# Designing an antibody Fv against a bacterial ankyrin repeat domain-containing protein

Target, a bacterial ankyrin repeat domain-containing protein: MGKKKKNLPKNFDELINVGDISALKEVFTRCELDARGGSSKSTALCFYQVPNELVRWLVEQGADINARDNYRKTPLHKHAMSWCGNTELLLDLVQM

Starting Fv, numbered sequentially along each chain: VH: QVQLQESGAELVRPGASVKLSCKASGYTSTNNAINWVKQRPGQGLEWIGNINLLNGVTNYNQKFKDKATLTVDKSSNTAYIQLSSPTSEDSAVYYCTRSHDLVYYWGQGTTLTVSA VL: DIQLTQSPALMSASPGEKVTMTCSASSSDIPIYWYQQKPRSSPKPWIYLTSELASGVPARFSGSGSGTSYSLTISSMEAEDAATYYCQQIHSYPYTFGGGTKLELK

Predicted structure:
Amino acid sequence: MGKKKKNLPKNFDELINVGDISALKEVFTRCELDARGGSSKSTALCFYQVPNELVRWLVEQGADINARDNYRKTPLHKHAMSWCGNTELLLDLVQM
Amino acid sequence: QVQLQESGAELVRPGASVKLSCKASGYTSTNNAINWVKQRPGQGLEWIGNINLLNGVTNYNQKFKDKATLTVDKSSNTAYIQLSSPTSEDSAVYYCTRSHDLVYYWGQGTTLTVSA
Amino acid sequence: DIQLTQSPALMSASPGEKVTMTCSASSSDIPIYWYQQKPRSSPKPWIYLTSELASGVPARFSGSGSGTSYSLTISSMEAEDAATYYCQQIHSYPYTFGGGTKLELK
Repeated sequence: MGKKKKNLPKNFDELINVGDISALKEVFTRCELDARGGSSKSTALCFYQVPNELVRWLVEQGADINARDNYRKTPLHKHAMSWCGNTELLLDLVQM
Repeated sequence: QVQLQESGAELVRPGASVKLSCKASGYTSTNNAINWVKQRPGQGLEWIGNINLLNGVTNYNQKFKDKATLTVDKSSNTAYIQLSSPTSEDSAVYYCTRSHDLVYYWGQGTTLTVSA
Repeated sequence: DIQLTQSPALMSASPGEKVTMTCSASSSDIPIYWYQQKPRSSPKPWIYLTSELASGVPARFSGSGSGTSYSLTISSMEAEDAATYYCQQIHSYPYTFGGGTKLELK
């Protein structure tokens, strides 16, 4: 009924780290797909431990896989720079 | 499809620590949570907490923080719940659940009976 | 903690009757999940995100609600629908369940 929030919940890191995919998807019934959080104002796709299933689901829902954080980094850029995360999946999804 | 196989029924004396298991099978290793739920007749369903099968990160219901300890053995894809100093109030069916997509899939449950 | 209060605790319905049970939440506009549980069986996912049917759930079931009031409805009772139904929230920790509604065949 109300408008979706532009900011991720404060505990989004906790949800990412435990990997409760149902609870993560529930966040996006109340937050915009491109909602931002953390010091870099990152979308969910920029979180290093983001589960692959959430990445696929967000893109299927219309999330902008190329949205940049406050440092102009895309999700693929951040995951590739950190030598971790979902670099291969993000590369495949960007090229679609 | 992932299946959750829980350990068999347990009968324990008060104070004797008990450890129940939940093995996930039919599944390649990913970042995924196992939740634990307690069911007593007349008390309904209570969420105990969850644990990540890969990295062991936990969240606890504060009510169970001093009662339950959640651990994992990622090599066998098994989650455990250990109950300290069990009393008759801990007699219940304990379920493990796994989130997938937008729903939770439940194990068959383990009945724990703590003798008086 | 978000409290979920289900009513009625116990109800009966004859085949073909419309059934409605409710789940009242202490917090507004949260997605509600529903489970069906039969004796000696684990709960089964039934409805997620307030209104979406889980896989294999017959079309006679529906979920609705907003604000603090949510419901599960069976348009026409069938014998196999006799069970206990629980609502749940996964909006915030600790996750919580309602007390259950036991539906019996009359």

None of these binders has been made or tested, and every structure and binding effect is a prediction.

## The rim near target Q49 and the helix bearing K25 and E26

Q: In step 1, does heavy-chain N55->L/light-chain H91->R change the hold on the target?

A: Yes, it is predicted to hold on better, and it becomes the parent, the design on which the next step builds. Heavy-chain L55 trades a hydrogen bond to the target's N17 backbone for packing against Q49. Light-chain H91 hydrogen-bonds to target E26 and R30; arginine lies against both and forms a salt bridge with E26, despite the positive R30 nearby. Either substitution could supply the gain.

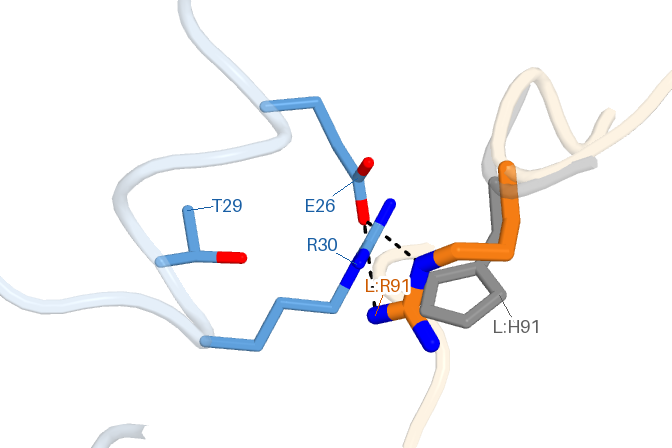
Light-chain H91->R, with the old side chain gray, the new one orange and target E26, T29 and R30 blue. Here and below, any dashes link polar atoms that lie close in one sampled model; only those that persist from model to model count as bonds in the text.

Q: In step 2, how does heavy-chain V57->F/D101->V bind compared with the parent?

A: Far more weakly, by prediction, so the parent stays. In the parent, V57 rests against target N17, while D101 pairs with target K25 and makes backbone hydrogen bonds to S22 and E53. The variant has no reliable placement. Added bulk or the lost charge could be responsible.

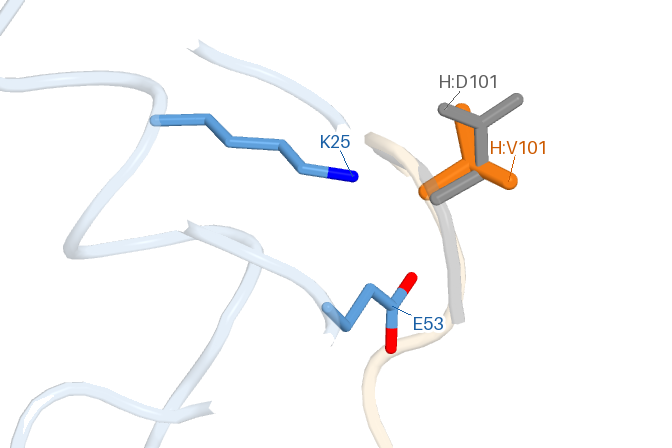
Heavy-chain D101->V beside target K25 and E53.

Q: In step 3, is light-chain Y33->K worth pursuing?

A: Yes, it is predicted to bind better and is carried forward. The tyrosine only grazes target S22 and E26, whereas lysine forms a salt bridge with E26, which light-chain R91 gives up. Light-chain L49 and I90 gain packing against E26, and heavy-chain A33 gains a backbone hydrogen bond with target V18. Position 33 seems a good place from which to meet this glutamate's charge.

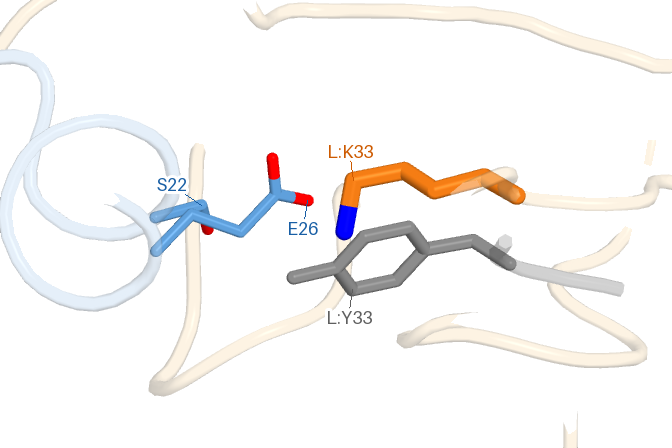
Light-chain Y33->K beside target S22 and E26.

Q: In step 4, would heavy-chain D101->N make the binder better?

A: Probably not; predicted binding looks unchanged, and D101 stays. Asparagine keeps the backbone hydrogen bond to target S22 and replaces the K25 salt bridge with a hydrogen bond. The negative charge appears dispensable when a polar group of similar shape takes over.

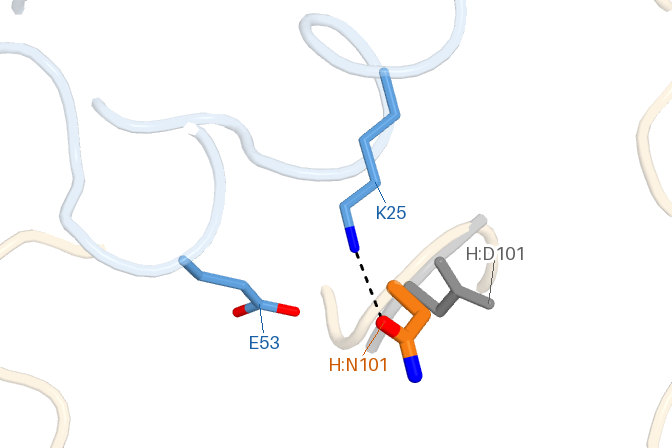
Heavy-chain D101->N beside target K25 and E53.

## Around the target's G19 and D20 loop

Q: In step 5, how does heavy-chain S99->W stack up against the parent?

A: Far behind it in predicted binding, so it is dropped. S99 hydrogen-bonds to the target's I21 backbone and nestles against I21 and S22. With tryptophan, no convincing complex emerges. Its large ring probably cannot fit where the small serine approaches the target's main chain.

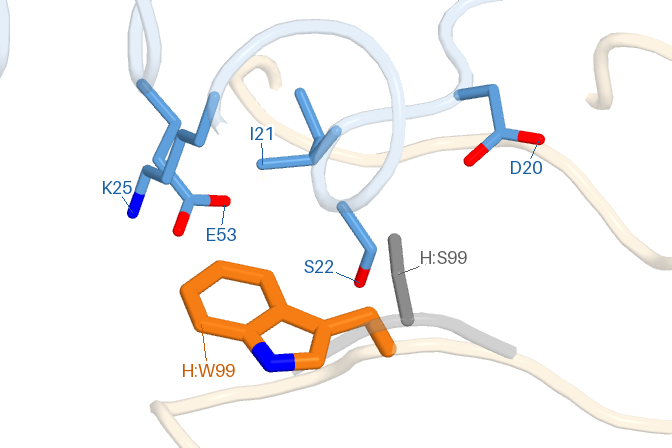
Heavy-chain S99->W, overlaid on the parent's pose, with target D20, I21, S22, K25 and E53.

Q: In step 6, if we swap in heavy-chain N32->L/D101->T, does the binder hold on differently?

A: Yes, it is predicted to lose much of its hold, and the parent stands. N32 only brushes target V18, G19 and I21, while D101 bonds with target S22 and K25. The variant's position is too uncertain to reveal new contacts, and either substitution could be at fault.

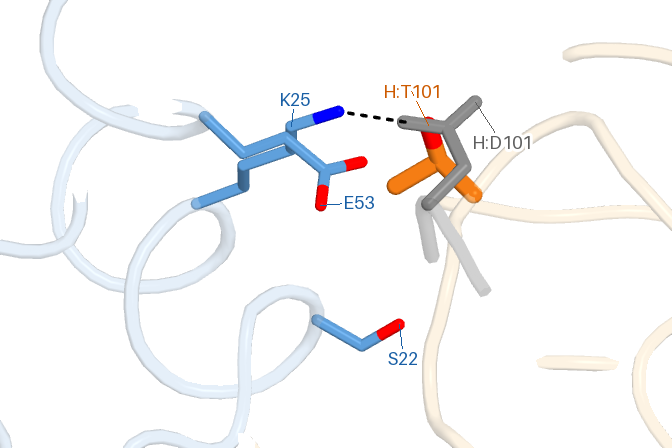
Heavy-chain D101->T beside target S22, K25 and E53.

Q: In step 7, how does heavy-chain N50->L/I51->Y bind relative to the parent?

A: Modelled binding is much weaker, and neither substitution is kept. N50 sits against target V18, which I51 scarcely reaches. The variant finds no dependable binding arrangement. Leucine removes a polar group and tyrosine adds bulk, so either might disturb the base of CDR-H2.

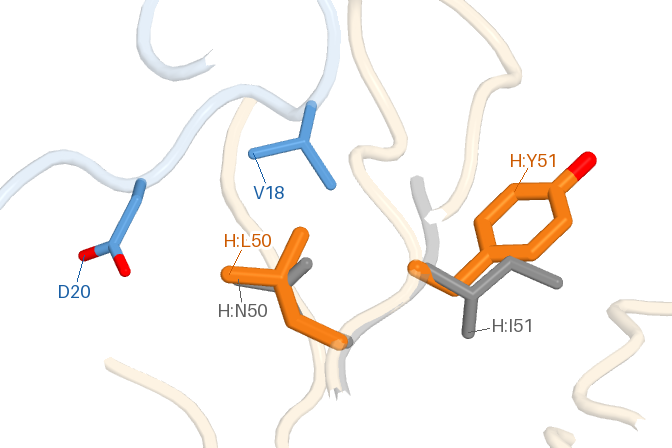
Heavy-chain N50->L/I51->Y, overlaid on the parent's pose, with target V18 and D20.

Q: In step 8, is heavy-chain D101->P/light-chain I90->F worth pursuing?

A: No, it is predicted to bind far worse and is discarded. Heavy-chain D101 meets target S22 through its backbone and K25 through its charge, while light-chain I90 fits against target S22, A23 and E26. The variant cannot be placed with confidence. Proline lacks a backbone NH and may distort the loop, and phenylalanine may crowd the target helix.

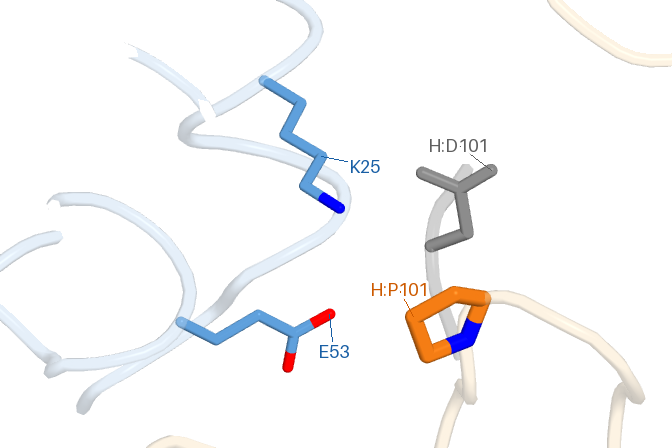
Heavy-chain D101->P, overlaid on the parent's pose, with target K25 and E53.

Q: In step 9, would heavy-chain N31->S/N50->T improve the binder?

A: Probably, yes; predicted binding improves, making this the parent. N31 has only glancing contacts, whereas S31 hydrogen-bonds to the target's G19 backbone and leans on I21. T50 preserves the packing against target V18.

Elsewhere in the heavy chain, V57 gains contact with target V18 and N59 hydrogen-bonds to E14, while A33 loses its V18 packing and its backbone bonds to V18 and G19. The shorter side chains may let the loops reseat, though neither can take sole credit.

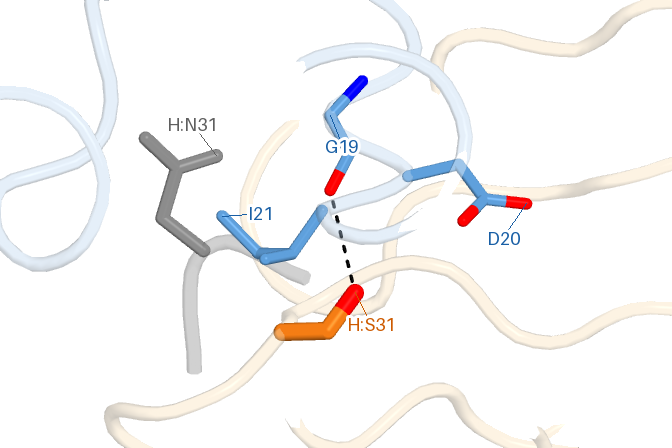
Heavy-chain N31->S, with the old binder overlaid on the new pose, beside target G19, D20 and I21.

## The periphery and the CDR3 loops

Q: In step 10, how does heavy-chain L54->E/light-chain E52->K stack up against the parent?

A: Roughly level in predicted binding, so the parent is retained. Neither position touches the target consistently, before or after. Heavy-chain S31 gains a hydrogen bond to the target's I21 backbone and heavy-chain N52 gains packing against V18, without a net benefit.

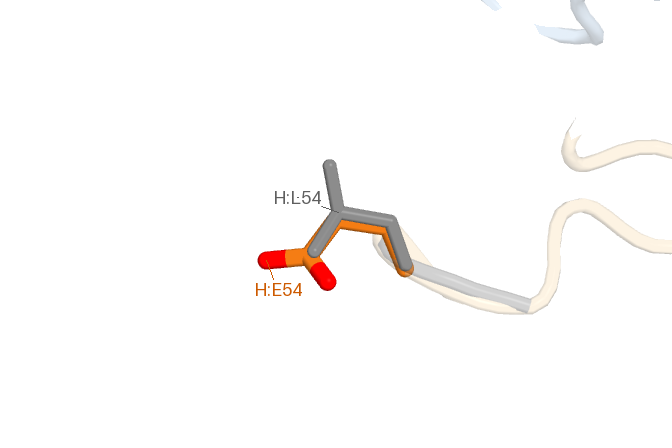
Heavy-chain L54->E, with no target residue close enough to draw.

Q: In step 11, does heavy-chain L102->R/light-chain Y93->P alter the binder's hold?

A: Yes, its predicted hold is far weaker, and the pair is rejected. Heavy-chain L102 lies along target K25, and light-chain Y93 covers target E14 and L15. The variant docks differently, with R102 skimming target N17 and Q49 and P93 making no lasting contact. Repulsion from K25, loss of the aromatic surface, or both could explain the move.

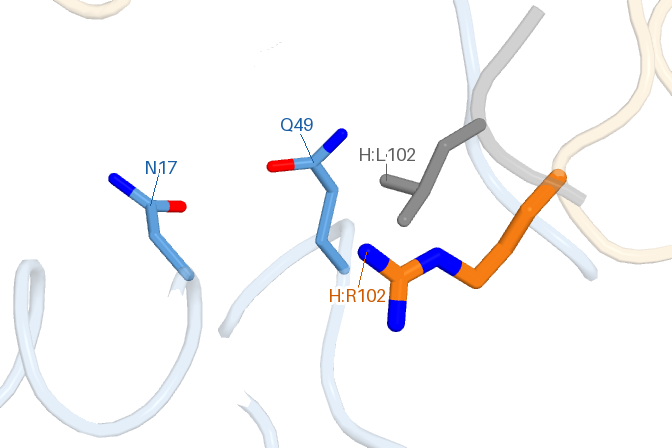
Heavy-chain L102->R, with the old binder overlaid on the new pose, beside target N17 and Q49.

Q: In step 12, how does heavy-chain N32->S bind compared with the parent?

A: It is computed to bind far more weakly, so N32 stays. The asparagine hardly meets target G19, yet serine leaves no well-defined complex. Target contacts do not explain this; N32 may help shape CDR-H1. Its replacement could also account for step 6.

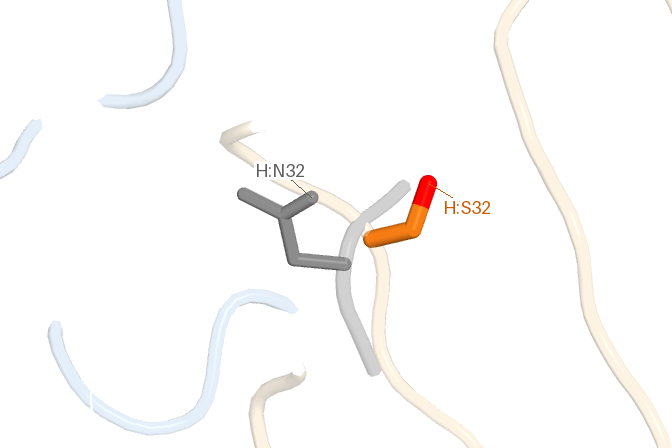
Heavy-chain N32->S, overlaid on the parent's pose, with no target residue close enough to draw.

Q: In step 13, is heavy-chain Y104->H/light-chain R91->K worth taking further?

A: No, predicted binding is far worse, and the parent remains. Heavy-chain Y104 hydrogen-bonds to target D20 and presses against D20 and S22, while light-chain R91 lies against target R30. The variant's contacts are unresolved. Lysine preserves the charge, so histidine's shorter reach toward D20 is a plausible cause, though it is not isolated.

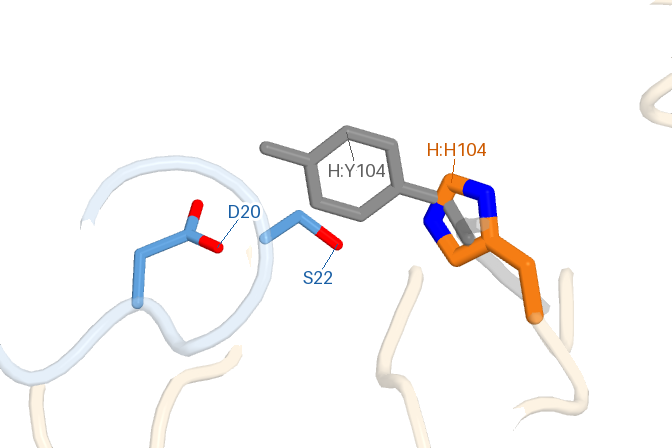
Heavy-chain Y104->H, overlaid on the parent's pose, with target D20 and S22.

## CDR-H2 and the target's E14 to V18 stretch

Q: In step 14, would heavy-chain L54->E alone make the binder better?

A: Probably not; predicted binding looks worse, and L54 is kept. Neither side chain maintains contact with the target. Heavy-chain N52 gains packing against target V18 and light-chain Y93 loses it against E14, which gives no clear explanation. The comparison with step 10 suggests that light-chain E52->K offsets a cost there.

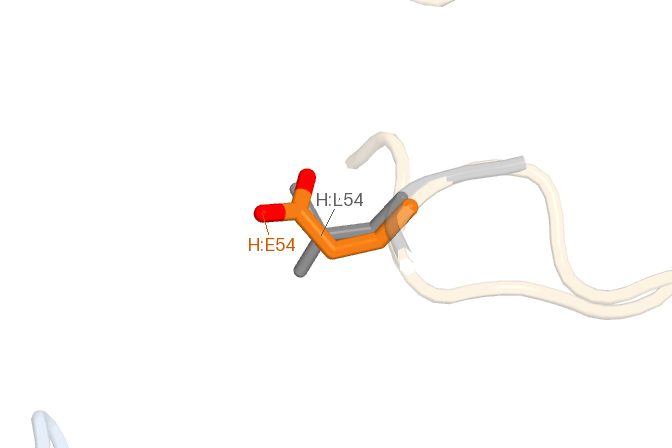
Heavy-chain L54->E, with no target residue within drawing range.

Q: In step 15, where does heavy-chain L55->K/Y104->D stand against the parent?

A: Far behind, by prediction, so it is set aside. The substitutions replace the leucine against target Q49 and the tyrosine against target D20 and S22, and no trustworthy pose results. Aspartate would remove the ring and put a negative charge near D20. That fits step 13, although K55 may contribute too.

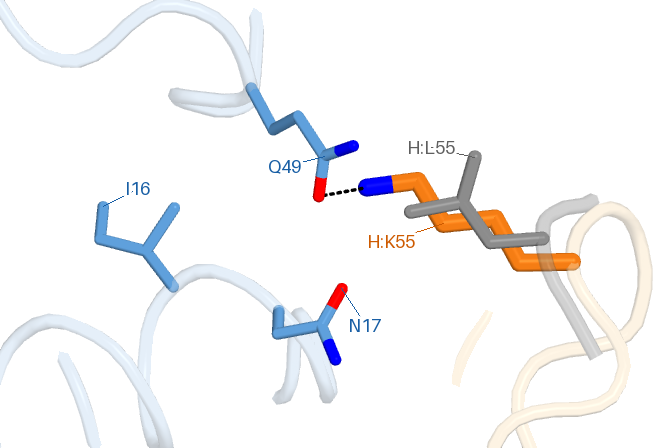
Heavy-chain L55->K beside target I16, N17 and Q49.

Q: In step 16, if we swap in heavy-chain N52->V, does the hold change?

A: Yes, the predicted hold weakens greatly, and N52 stays. Asparagine hydrogen-bonds to the target backbone at N17 and V18, whereas valine merely rests against V18. Heavy-chain S31 also loses its contacts with target G19 and I21, and heavy-chain L55 leaves Q49. The amide probably anchors the binder so that these contacts can form.

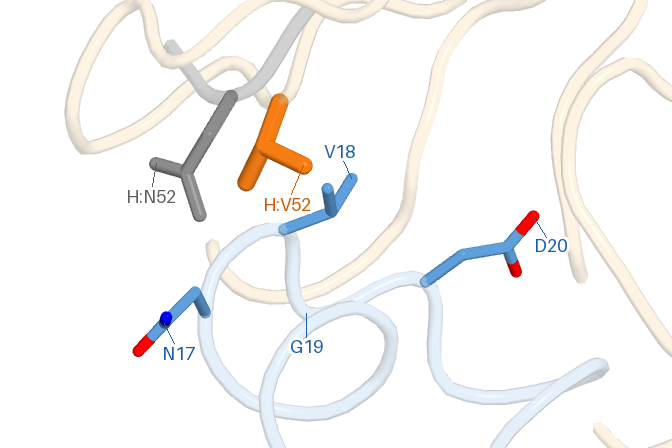
Heavy-chain N52->V beside target N17, V18, G19 and D20.

Q: In step 17, how does heavy-chain T30->N/N59->K bind next to the parent?

A: It is predicted to bind more weakly and is not adopted. Position 30 goes from brushing target I21 and E53 to brushing only E53. K59 replaces a hydrogen bond to target E14 with packing and a salt bridge, but heavy-chain L55 and S99 lose their packing against target Q49 and S22, respectively. Those losses may outweigh the new charge pair, and either substitution could cause them.

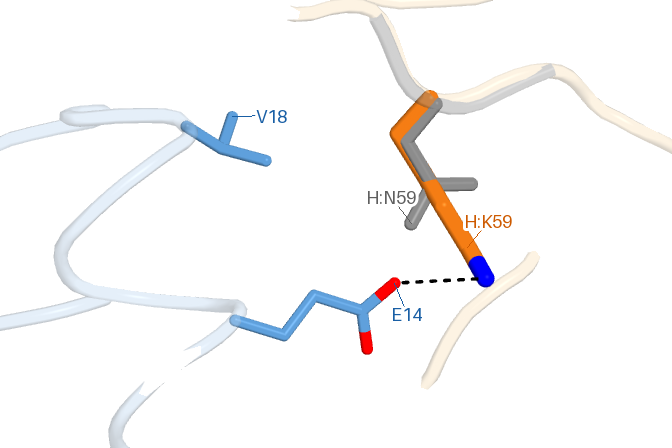
Heavy-chain N59->K beside target E14 and V18.

## The whole interface

The best design is the one from step 9: VH: QVQLQESGAELVRPGASVKLSCKASGYTSTSNAINWVKQRPGQGLEWIGTINLLLGVTNYNQKFKDKATLTVDKSSNTAYIQLSSPTSEDSAVYYCTRSHDLVYYWGQGTTLTVSA VL: DIQLTQSPALMSASPGEKVTMTCSASSSDIPIKWYQQKPRSSPKPWIYLTSELASGVPARFSGSGSGTSYSLTISSMEAEDAATYYCQQIRSYPYTFGGGTKLELK

It carries heavy-chain N31->S/N50->T/N55->L and light-chain Y33->K/H91->R. It is predicted to bind far better than the starting Fv, with moderate confidence in the modelled interface.

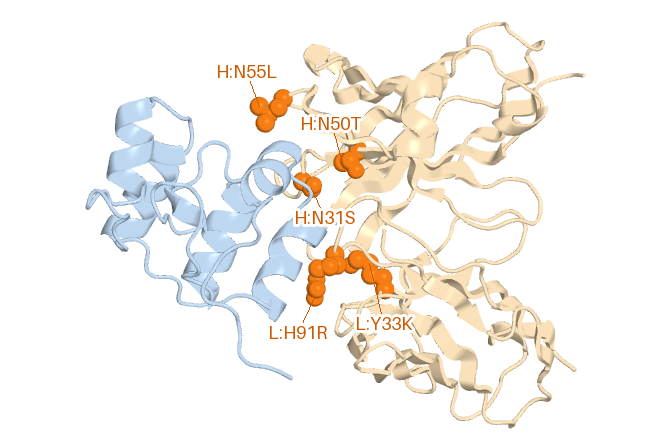
The final complex, with the target pale blue, the binder pale orange and side chains that differ from the start as orange spheres.

At the target's N17 to S22 stretch, the predictions favor closely fitted polar groups. Heavy-chain S31, N52 and S99 bond to its backbone, while heavy-chain N35, S99 and Y104 and light-chain Y95 hydrogen-bond to D20. Single substitutions support an amide at heavy-chain 52, a small residue at 99, and asparagine at 32 despite its slight contact.

On the adjoining helix, they favor lysine at light-chain 33 opposite target E26, with light-chain L49 and I90 packing alongside, and aspartate or asparagine at heavy-chain 101 opposite target K25. Heavy-chain T50, L55, V57 and L102 and light-chain R91 and Y93 supply the surrounding packing, though their evidence comes only from paired substitutions.

The predictions argue against bulk at heavy-chain 99, valine at 52, serine at 32 and an uncompensated glutamate at 54. Less directly, they discourage replacing heavy-chain Y104, introducing proline at heavy-chain 101 or light-chain 93, and gaining a salt bridge at the expense of existing packing.